Client: The target is a type II toxin-antitoxin HicA family toxin from Alphaproteobacteria: MSHHNKKVLEAIFAHPLGSNIDFKDVEHALASYGVAVEEKAANKVSLSKDGRSVIVHRPHQHTLPKDEVATIRGFLIDCGITPEKAA

The starting binder is an antibody Fv: VH: QVQLVESGGGLVQPGGSLRLSCAASGLISKYSSENWVRQAPGKGLEWVSVISALGIISYADSVKGRFTISRHNSKNTLYLEMNSLRPEDTAVYYCARFYYYGGTLKSVWGQGTTVTVSS VL: DIQLTQSPSSLSASVGDRVTITCQASQDISDNLNWYQQKPGKAPKLLIYDASKLQTGVPSRFSASGSGTDFTFTISSLQPEDIATYYCQHEDSSGDVRWTFGGGTKVEIK

This is the structural model for those sequences.
Amino acid sequence: MSHHNKKVLEAIFAHPLGSNIDFKDVEHALASYGVAVEEKAANKVSLSKDGRSVIVHRPHQHTLPKDEVATIRGFLIDCGITPEKAA
Amino acid sequence: QVQLVESGGGLVQPGGSLRLSCAASGLISKYSSENWVRQAPGKGLEWVSVISALGIISYADSVKGRFTISRHNSKNTLYLEMNSLRPEDTAVYYCARFYYYGGTLKSVWGQGTTVTVSS
Amino acid sequence: DIQLTQSPSSLSASVGDRVTITCQASQDISDNLNWYQQKPGKAPKLLIYDASKLQTGVPSRFSASGSGTDFTFTISSLQPEDIATYYCQHEDSSGDVRWTFGGGTKVEIK
Repeated sequence: MSHHNKKVLEAIFAHPLGSNIDFKDVEHALASYGVAVEEKAANKVSLSKDGRSVIVHRPHQHTLPKDEVATIRGFLIDCGITPEKAA
Repeated sequence: QVQLVESGGGLVQPGGSLRLSCAASGLISKYSSENWVRQAPGKGLEWVSVISALGIISYADSVKGRFTISRHNSKNTLYLEMNSLRPEDTAVYYCARFYYYGGTLKSVWGQGTTVTVSS
Repeated sequence: DIQLTQSPSSLSASVGDRVTITCQASQDISDNLNWYQQKPGKAPKLLIYDASKLQTGVPSRFSASGSGTDFTFTISSLQPEDIATYYCQHEDSSGDVRWTFGGGTKVEIK
């Protein structure tokens, strides 16, 4: 549960980025860290916290492209969410 | 500021062994990859081995079975154990760490340590 | 395994000249290509990552573009401090992690 969500968060930050980061897992992990996850349109997902927001696209193959992961990583840093703090 | 310092290079005969060390100083991302890259005299860069942030270990075909990469997490030290050394292993050996800072890729390299394999 | 072919292997140019280096991958690698500068006796320095993104502190005369198999690195106005060997590099993390360097391009001033 929280162990899995922390593993997902670690994978978002890990170099090199793996090719197997599942977007559903990311949605659940981010929600557990207080990120509001909202479907805005078909394949558009809003991530928001503390007055900050970004839009990412839901992948066809459920695995996130690296540019979307980089967007999420930047958003998480701006929100103060990192694997070190997520204990 | 992160700095990497390699050590353990030297002169060794063919068939010999050496262990290289790469000590890191400063605050280091846990989520970095750790690499060995070598450069033979007058030649280009050749990747040797990696430990990824998630623990995947890989080797170049030219060293597989002879070299072992490892790390000591509590000492922030990366190692390369080199066995059955050959003259073609003669090179400057660099350690390098790569990590993400937000959307940016960062790299840190050491100064290199020289390995010479000759009779 | 993925191979990178860099061209040319060496070049000489005058200060102020535009310098262009190419890198060709043996298969589609999307934008997963980096560019490094190595000055004599020094470790490599990352200049450009993800095909076109400049590293912090890198002068704007350096740029790069490309995707798929064909990549280009450009110095818009060559400076004396740009004497170095330049390398393209790919990280393959789709399975086992493997890295590949191009053969390098030595840049000299006439």

How does it sit?

Consultant: All structures and outcomes here are computed, not measured. Numbering is sequential along each chain; H: and L: mark the binder's heavy and light chains, and unprefixed residues are the target's.

The binder surrounds the loop residue His15, with hydrogen bonds from H:Ser33, L:Glu91 and heavy-chain backbone, and packing from H:Phe98 and H:Tyr100. The light chain forms salt bridges with Lys66 and Asp67 on a helix.

Client: H:Ala53 touches Ala14 and bonds to His15's backbone, while H:Phe98 lies against His15. Would H:A53H/H:F98I hold more firmly?

Consultant: No, far less firmly in the prediction, with no reliable pose. Crowding at H:53 or losing the aromatic ring could be responsible.

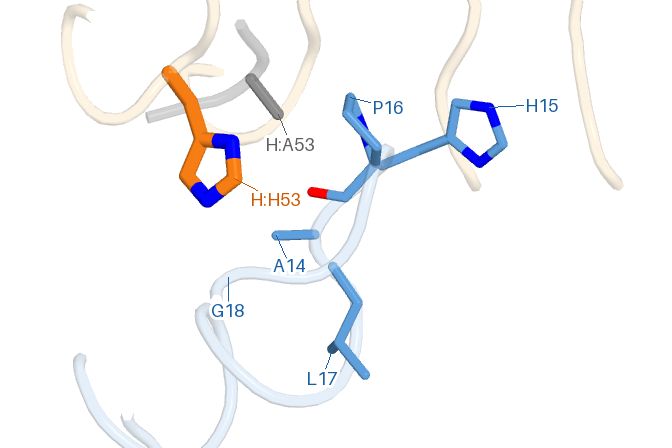
H:A53H beside Ala14 and His15, with the old side chain gray, the new one orange and target residues blue. Each close-up shows one of several predicted models, with close polar atoms joined by dashes; the description keeps to bonds found in a majority of the models.

Client: L:Trp99 grazes His15. Does L:W99Y hurt or help?

Consultant: It hurts predicted binding badly, and no dependable pose emerges. So faint a contact doesn't explain the drop.

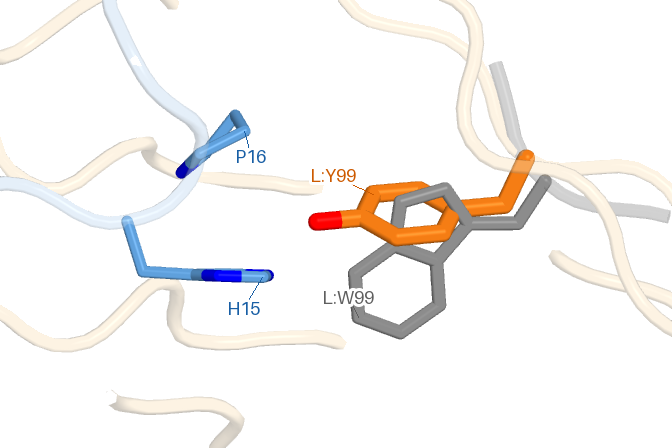
L:W99Y near His15 and Pro16.

Client: H:Ser33 bonds to His15, H:Ser52 and H:Tyr99 skim it, and H:Gly102's backbone bonds to Arg73. Should we expect improvement from H:S33D/H:S52R/H:Y99Q/H:G102N?

Consultant: No, expect a steep decline. The placement becomes uncertain; new charges beside His15 may be hard to accommodate.

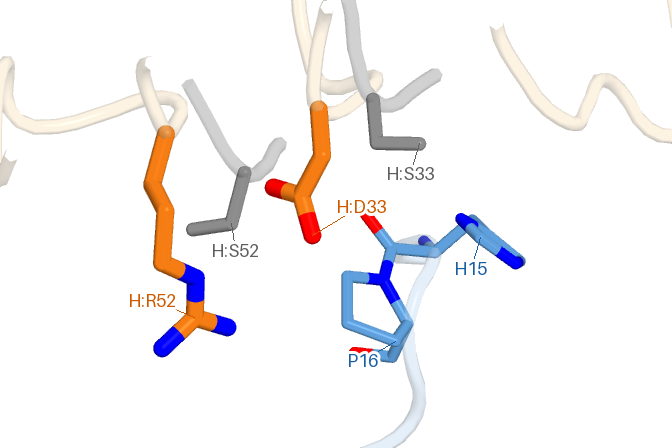
H:S52R/H:S33D near His15 and Pro16, overlaid on the incumbent's pose.

Client: H:Ser32 brushes His15, and H:Ser58 has no lasting contact. Would H:S32A/H:S58N grip more firmly?

Consultant: Yes, it is predicted to, and it becomes the incumbent. Neither position gains a contact, so the cause is unclear.

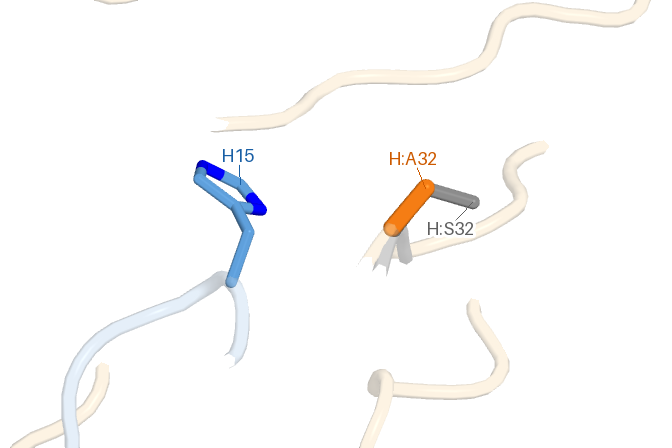
H:S32A beside His15.

Client: L:Ser93 touches Pro16 and bonds to Leu17's backbone, L:Trp99 now rests on His15, and H:Lys106 and L:Asp96 lack steady contacts. Does H:K106V/L:S93D/L:D96S/L:W99M help or hurt?

Consultant: It hurts modelled binding greatly, leaving no trustworthy pose. Disturbed contacts along the target loop are a plausible cause.

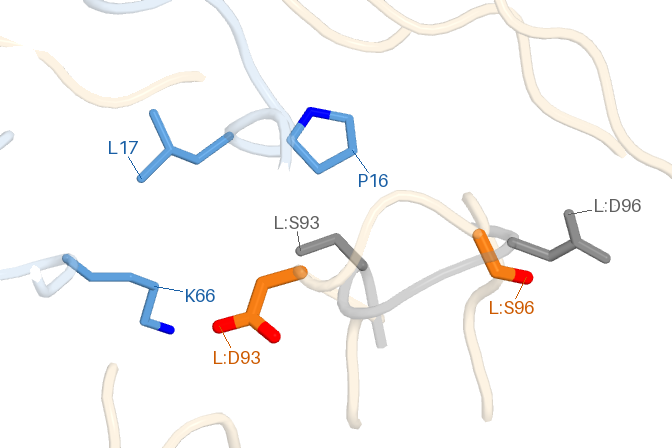
L:S93D/L:D96S with Pro16, Leu17 and Lys66.

Client: H:Tyr31, in CDR-H1, lies against Glu10, Phe13, Pro83 and Glu84 and shares a backbone hydrogen bond with His15. Should H:Y31P improve things?

Consultant: No, expect a large decline, without a settled pose. Proline probably gives up the ring's broad packing and may distort the backbone bond.

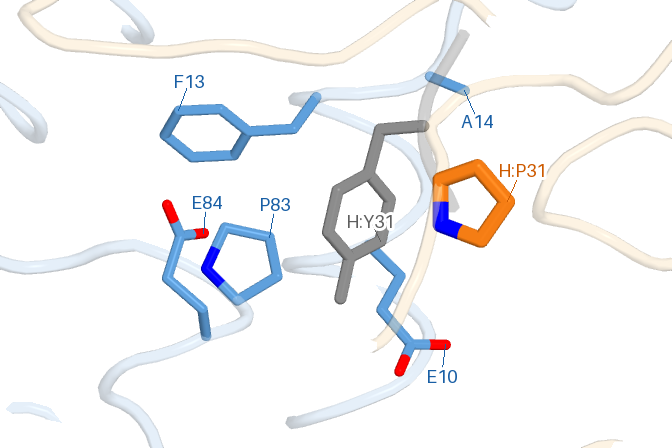
H:Y31P among Glu10, Phe13, Pro83 and Glu84.

Client: L:Asp50, in CDR-L2, forms a salt bridge with Lys66 but sits near the like-charged Asp67. Would L:D50N hold tighter?

Consultant: No, the computed hold is far weaker. Asparagine still hydrogen-bonds to Lys66, but the salt bridge apparently matters more than any relief from repulsion.

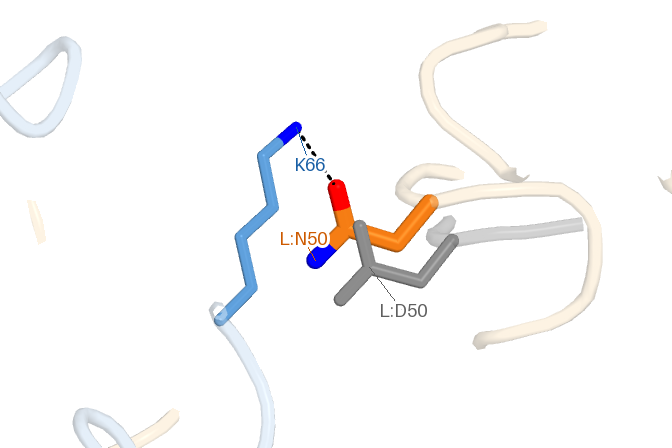
L:D50N beside Lys66.

Client: H:Tyr100 contacts Ala14, His15, Leu17 and Arg73 and bonds to Leu17's backbone; L:Asp31 pairs with Lys66. Does H:Y100N/L:D31H hurt or help?

Consultant: It hurts severely in the prediction. H:Asn100 bonds to Ala14's backbone and keeps only the Arg73 packing, while L:His31 makes no steady contact. Contacts around His15 also rearrange. Losing the ring and the charge pair may both matter.

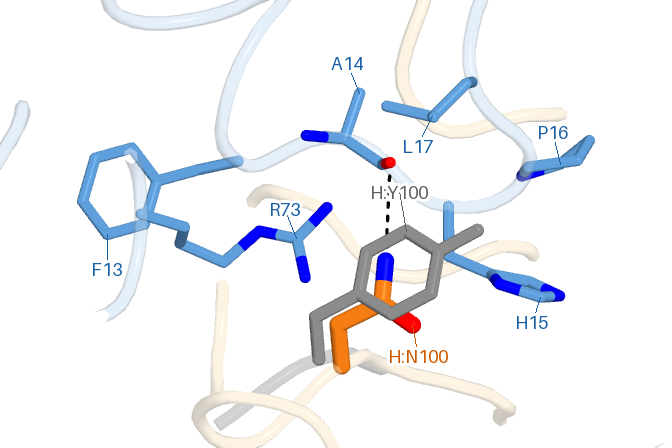
H:Y100N with Ala14, His15, Leu17 and Arg73.

Client: H:Ser33 and L:Glu91 hydrogen-bond to His15, and H:Phe98 and L:Trp99 press against it. Should we expect a gain from H:S33Y/H:F98N/L:E91H/L:W99H?

Consultant: No, expect a sharp decline, with no credible pose. Replacing so much of its lining likely dismantles the His15 pocket.

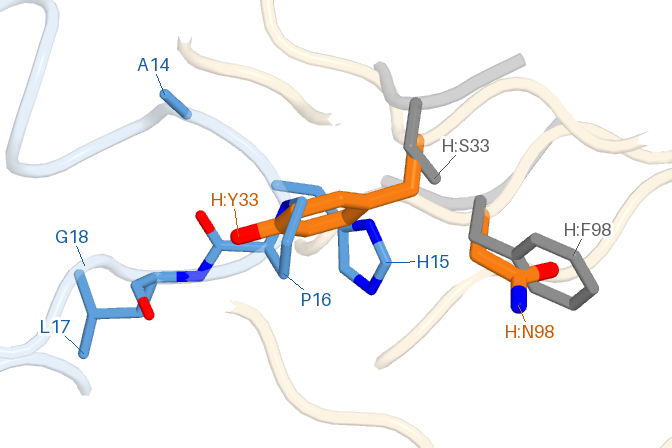
H:S33Y/H:F98N around His15, superimposed on the incumbent's pose.

Client: H:Ser52 skims His15 and Pro16, H:Ala53 meets Ala14 and His15, H:Tyr100 spans that loop and Arg73, and L:Trp99 touches His15. Would H:S52A/H:A53S/H:Y100M/L:W99M bind more firmly?

Consultant: No, predicted binding is much weaker and the pose unresolved. Flexible methionines may substitute poorly for the rings, though no change is isolated.

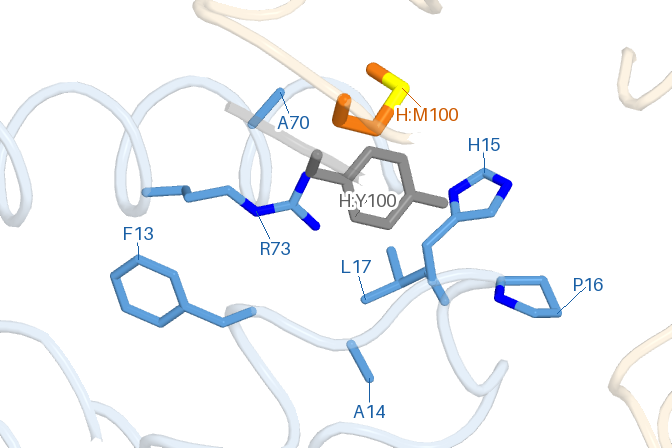
H:Y100M near His15, Leu17 and Arg73.

Client: H:Tyr31 covers the Glu10 patch, H:Ser33 bonds to His15, H:Tyr99 grazes it, and L:Ser93 holds Pro16 and Leu17. Does H:Y31S/H:S33W/H:Y99W/L:S93R help or hurt?

Consultant: It hurts computed binding heavily, and no clear pose remains. Bulky replacements for the serines probably crowd the loop, while H:31 loses its ring.

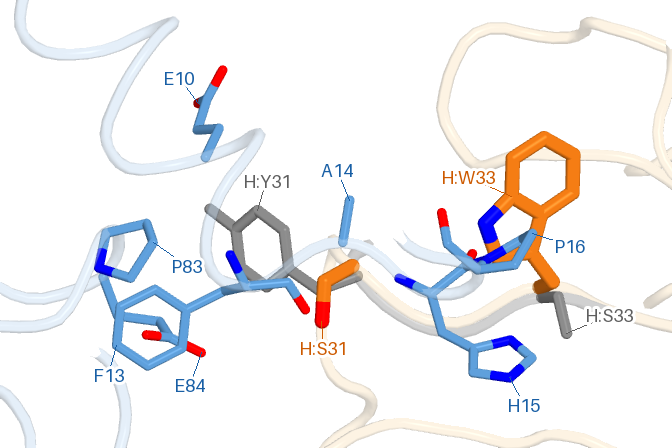
H:Y31S/H:S33W laid onto the incumbent's pose, with Glu10, His15 and Pro83.

Client: H:Gly103, in CDR-H3, only just reaches Ala70, Arg73 and Gly74. Should H:G103P improve the binder?

Consultant: Yes, improvement is expected, making this the incumbent. Proline settles against Ala70 on the helix. It adds nonpolar surface and may also stiffen CDR-H3 in a useful shape.

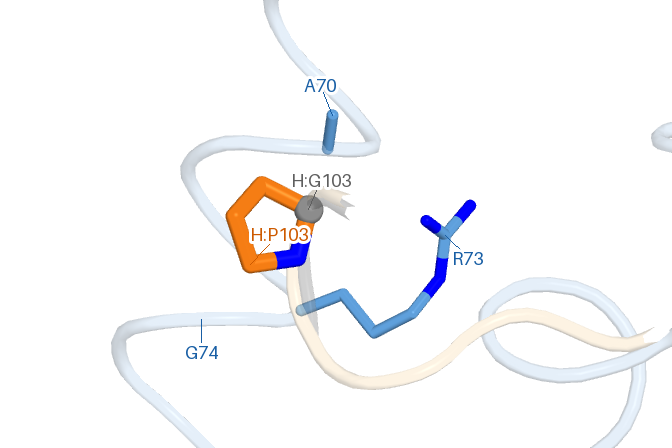
H:G103P facing Ala70, Arg73 and Gly74.

Client: H:Ala32 brushes His15, and H:Phe98 leans on it. Would H:A32S/H:F98Y hold more firmly?

Consultant: No, far less firmly, as modelled. Both positions keep their contacts, but H:Tyr100 loses its packing against Leu17, and L:Trp99 against His15. The added hydroxyl at H:98 may disturb the pocket, though restoring H:Ser32 could contribute.

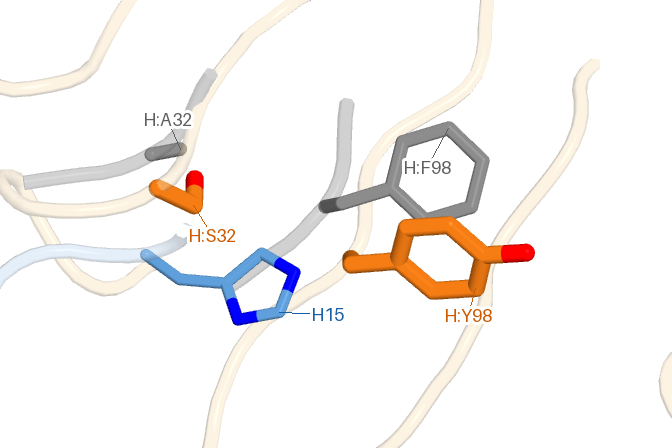
H:F98Y/H:A32S around His15.

Client: H:Tyr99 makes only glancing contact with His15. Does H:Y99L hurt or help?

Consultant: Neither, by prediction, so the incumbent stays. Leucine touches just as lightly, suggesting this ring is dispensable.

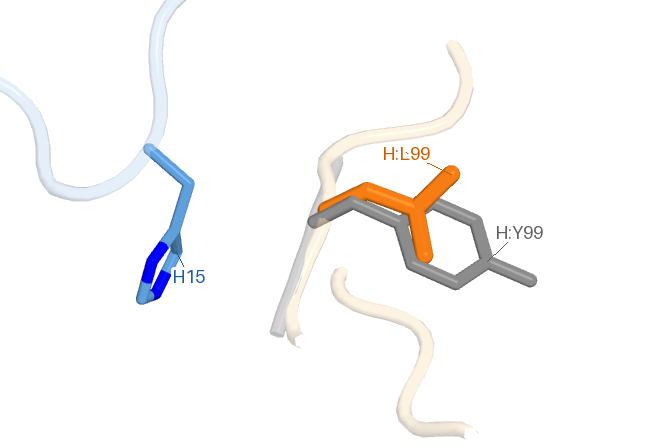
H:Y99L near His15.

Client: H:Ala53 sits against Ala14 and bonds to His15's backbone, and H:Phe98 flanks His15. Should we expect better from H:A53P/H:F98S?

Consultant: No, expect much worse, with an uncertain pose. Proline lacks a backbone NH and could break that bond, while serine probably leaves a cavity.

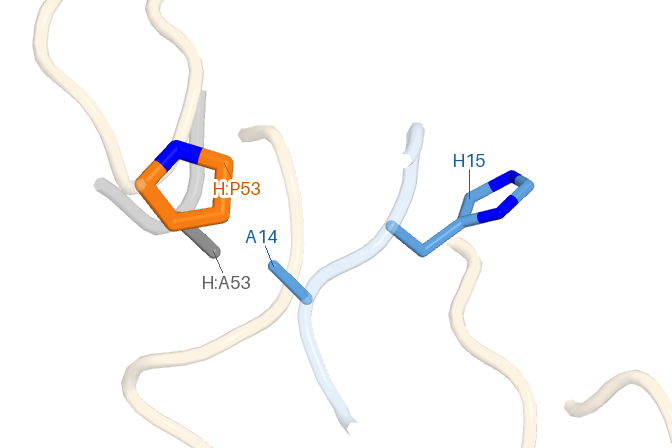
H:A53P beside Ala14 and His15.

Client: H:Ser29, H:Lys106 and L:Gly95 have no stable target contacts, while L:Trp99 rests on His15. Would H:S29N/H:K106M/L:G95D/L:W99Y hold tighter?

Consultant: Yes, the predicted hold is firmer, and this becomes the incumbent. L:Tyr99 lies against His15; the others still make no steady contact. L:W99Y alone fares badly in the starting design, so its effect seems to depend on accompanying or earlier changes. The contacts don't reveal which.

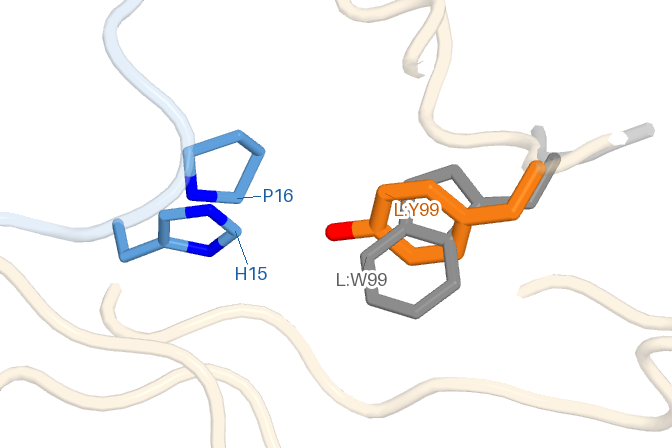
L:W99Y with His15 and Pro16.

Client: H:Tyr100 and L:Ser93 both lie along the target loop and bond to Leu17's backbone. Should H:Y100E/L:S93D bring improvement?

Consultant: No, expect a major decline and no reliable placement. Despite nearby Arg73, carboxylates probably suit the nonpolar Pro16 and Leu17 poorly.

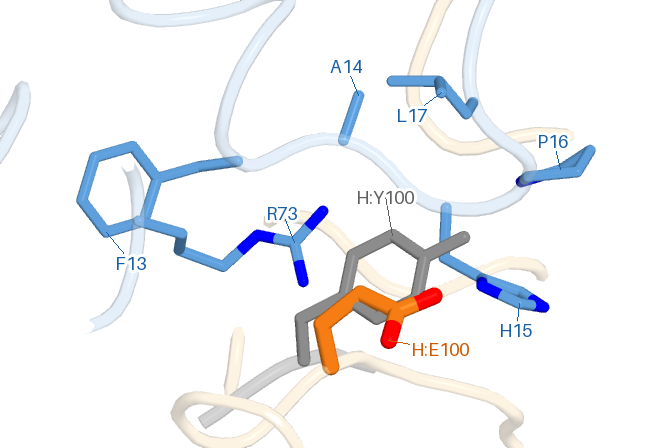
H:Y100E near Pro16, Leu17 and Arg73.

Client: H:Leu105 now only grazes His15. Does H:L105M help or hurt?

Consultant: Neither; predicted binding is similar, and the incumbent stands. Methionine also grazes His15, suggesting a peripheral position, although H:Tyr31 loses its packing against Glu84.

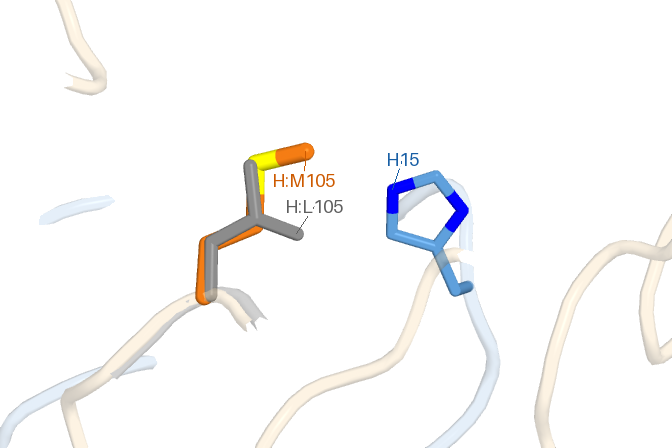
H:L105M beside His15.

Client: Which design comes out best?

Consultant: The one carrying H:S29N/H:S32A/H:S58N/H:G103P/H:K106M/L:G95D/L:W99Y, which is predicted to bind far better than the start, with a confidently modelled interface: VH: QVQLVESGGGLVQPGGSLRLSCAASGLINKYASENWVRQAPGKGLEWVSVISALGIINYADSVKGRFTISRHNSKNTLYLEMNSLRPEDTAVYYCARFYYYGPTLMSVWGQGTTVTVSS VL: DIQLTQSPSSLSASVGDRVTITCQASQDISDNLNWYQQKPGKAPKLLIYDASKLQTGVPSRFSASGSGTDFTFTISSLQPEDIATYYCQHEDSSDDVRYTFGGGTKVEIK

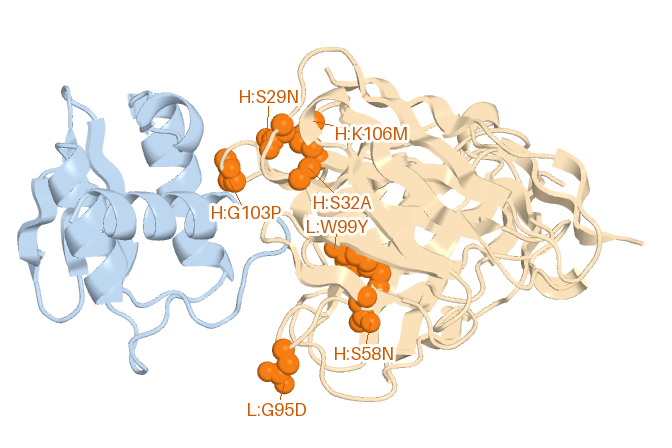
The final complex, with the target pale blue, the binder pale orange and changed side chains as orange spheres.

Client: What does this target want from a binder?

Consultant: The predictions favor a snug pocket around His15: small residues at H:33 and H:53 that keep their hydrogen bonds, phenylalanine at H:98, glutamate at L:91 and, depending on context, tryptophan or tyrosine at L:99. Around it, they favor broad tyrosine rings at H:31 and H:100, serine at L:93, proline at H:103 against Ala70, and negative charge facing Lys66, most clearly at L:50.

The evidence is cleanest for H:31, H:103 and L:50, where single changes isolate the effect; most of the rest comes from grouped changes. H:99 tolerates leucine, and H:105 methionine. The predictions argue against adding bulk or charge beside the His15 loop, stripping its closely packed rings, or putting proline where the binder's backbone bonds to it.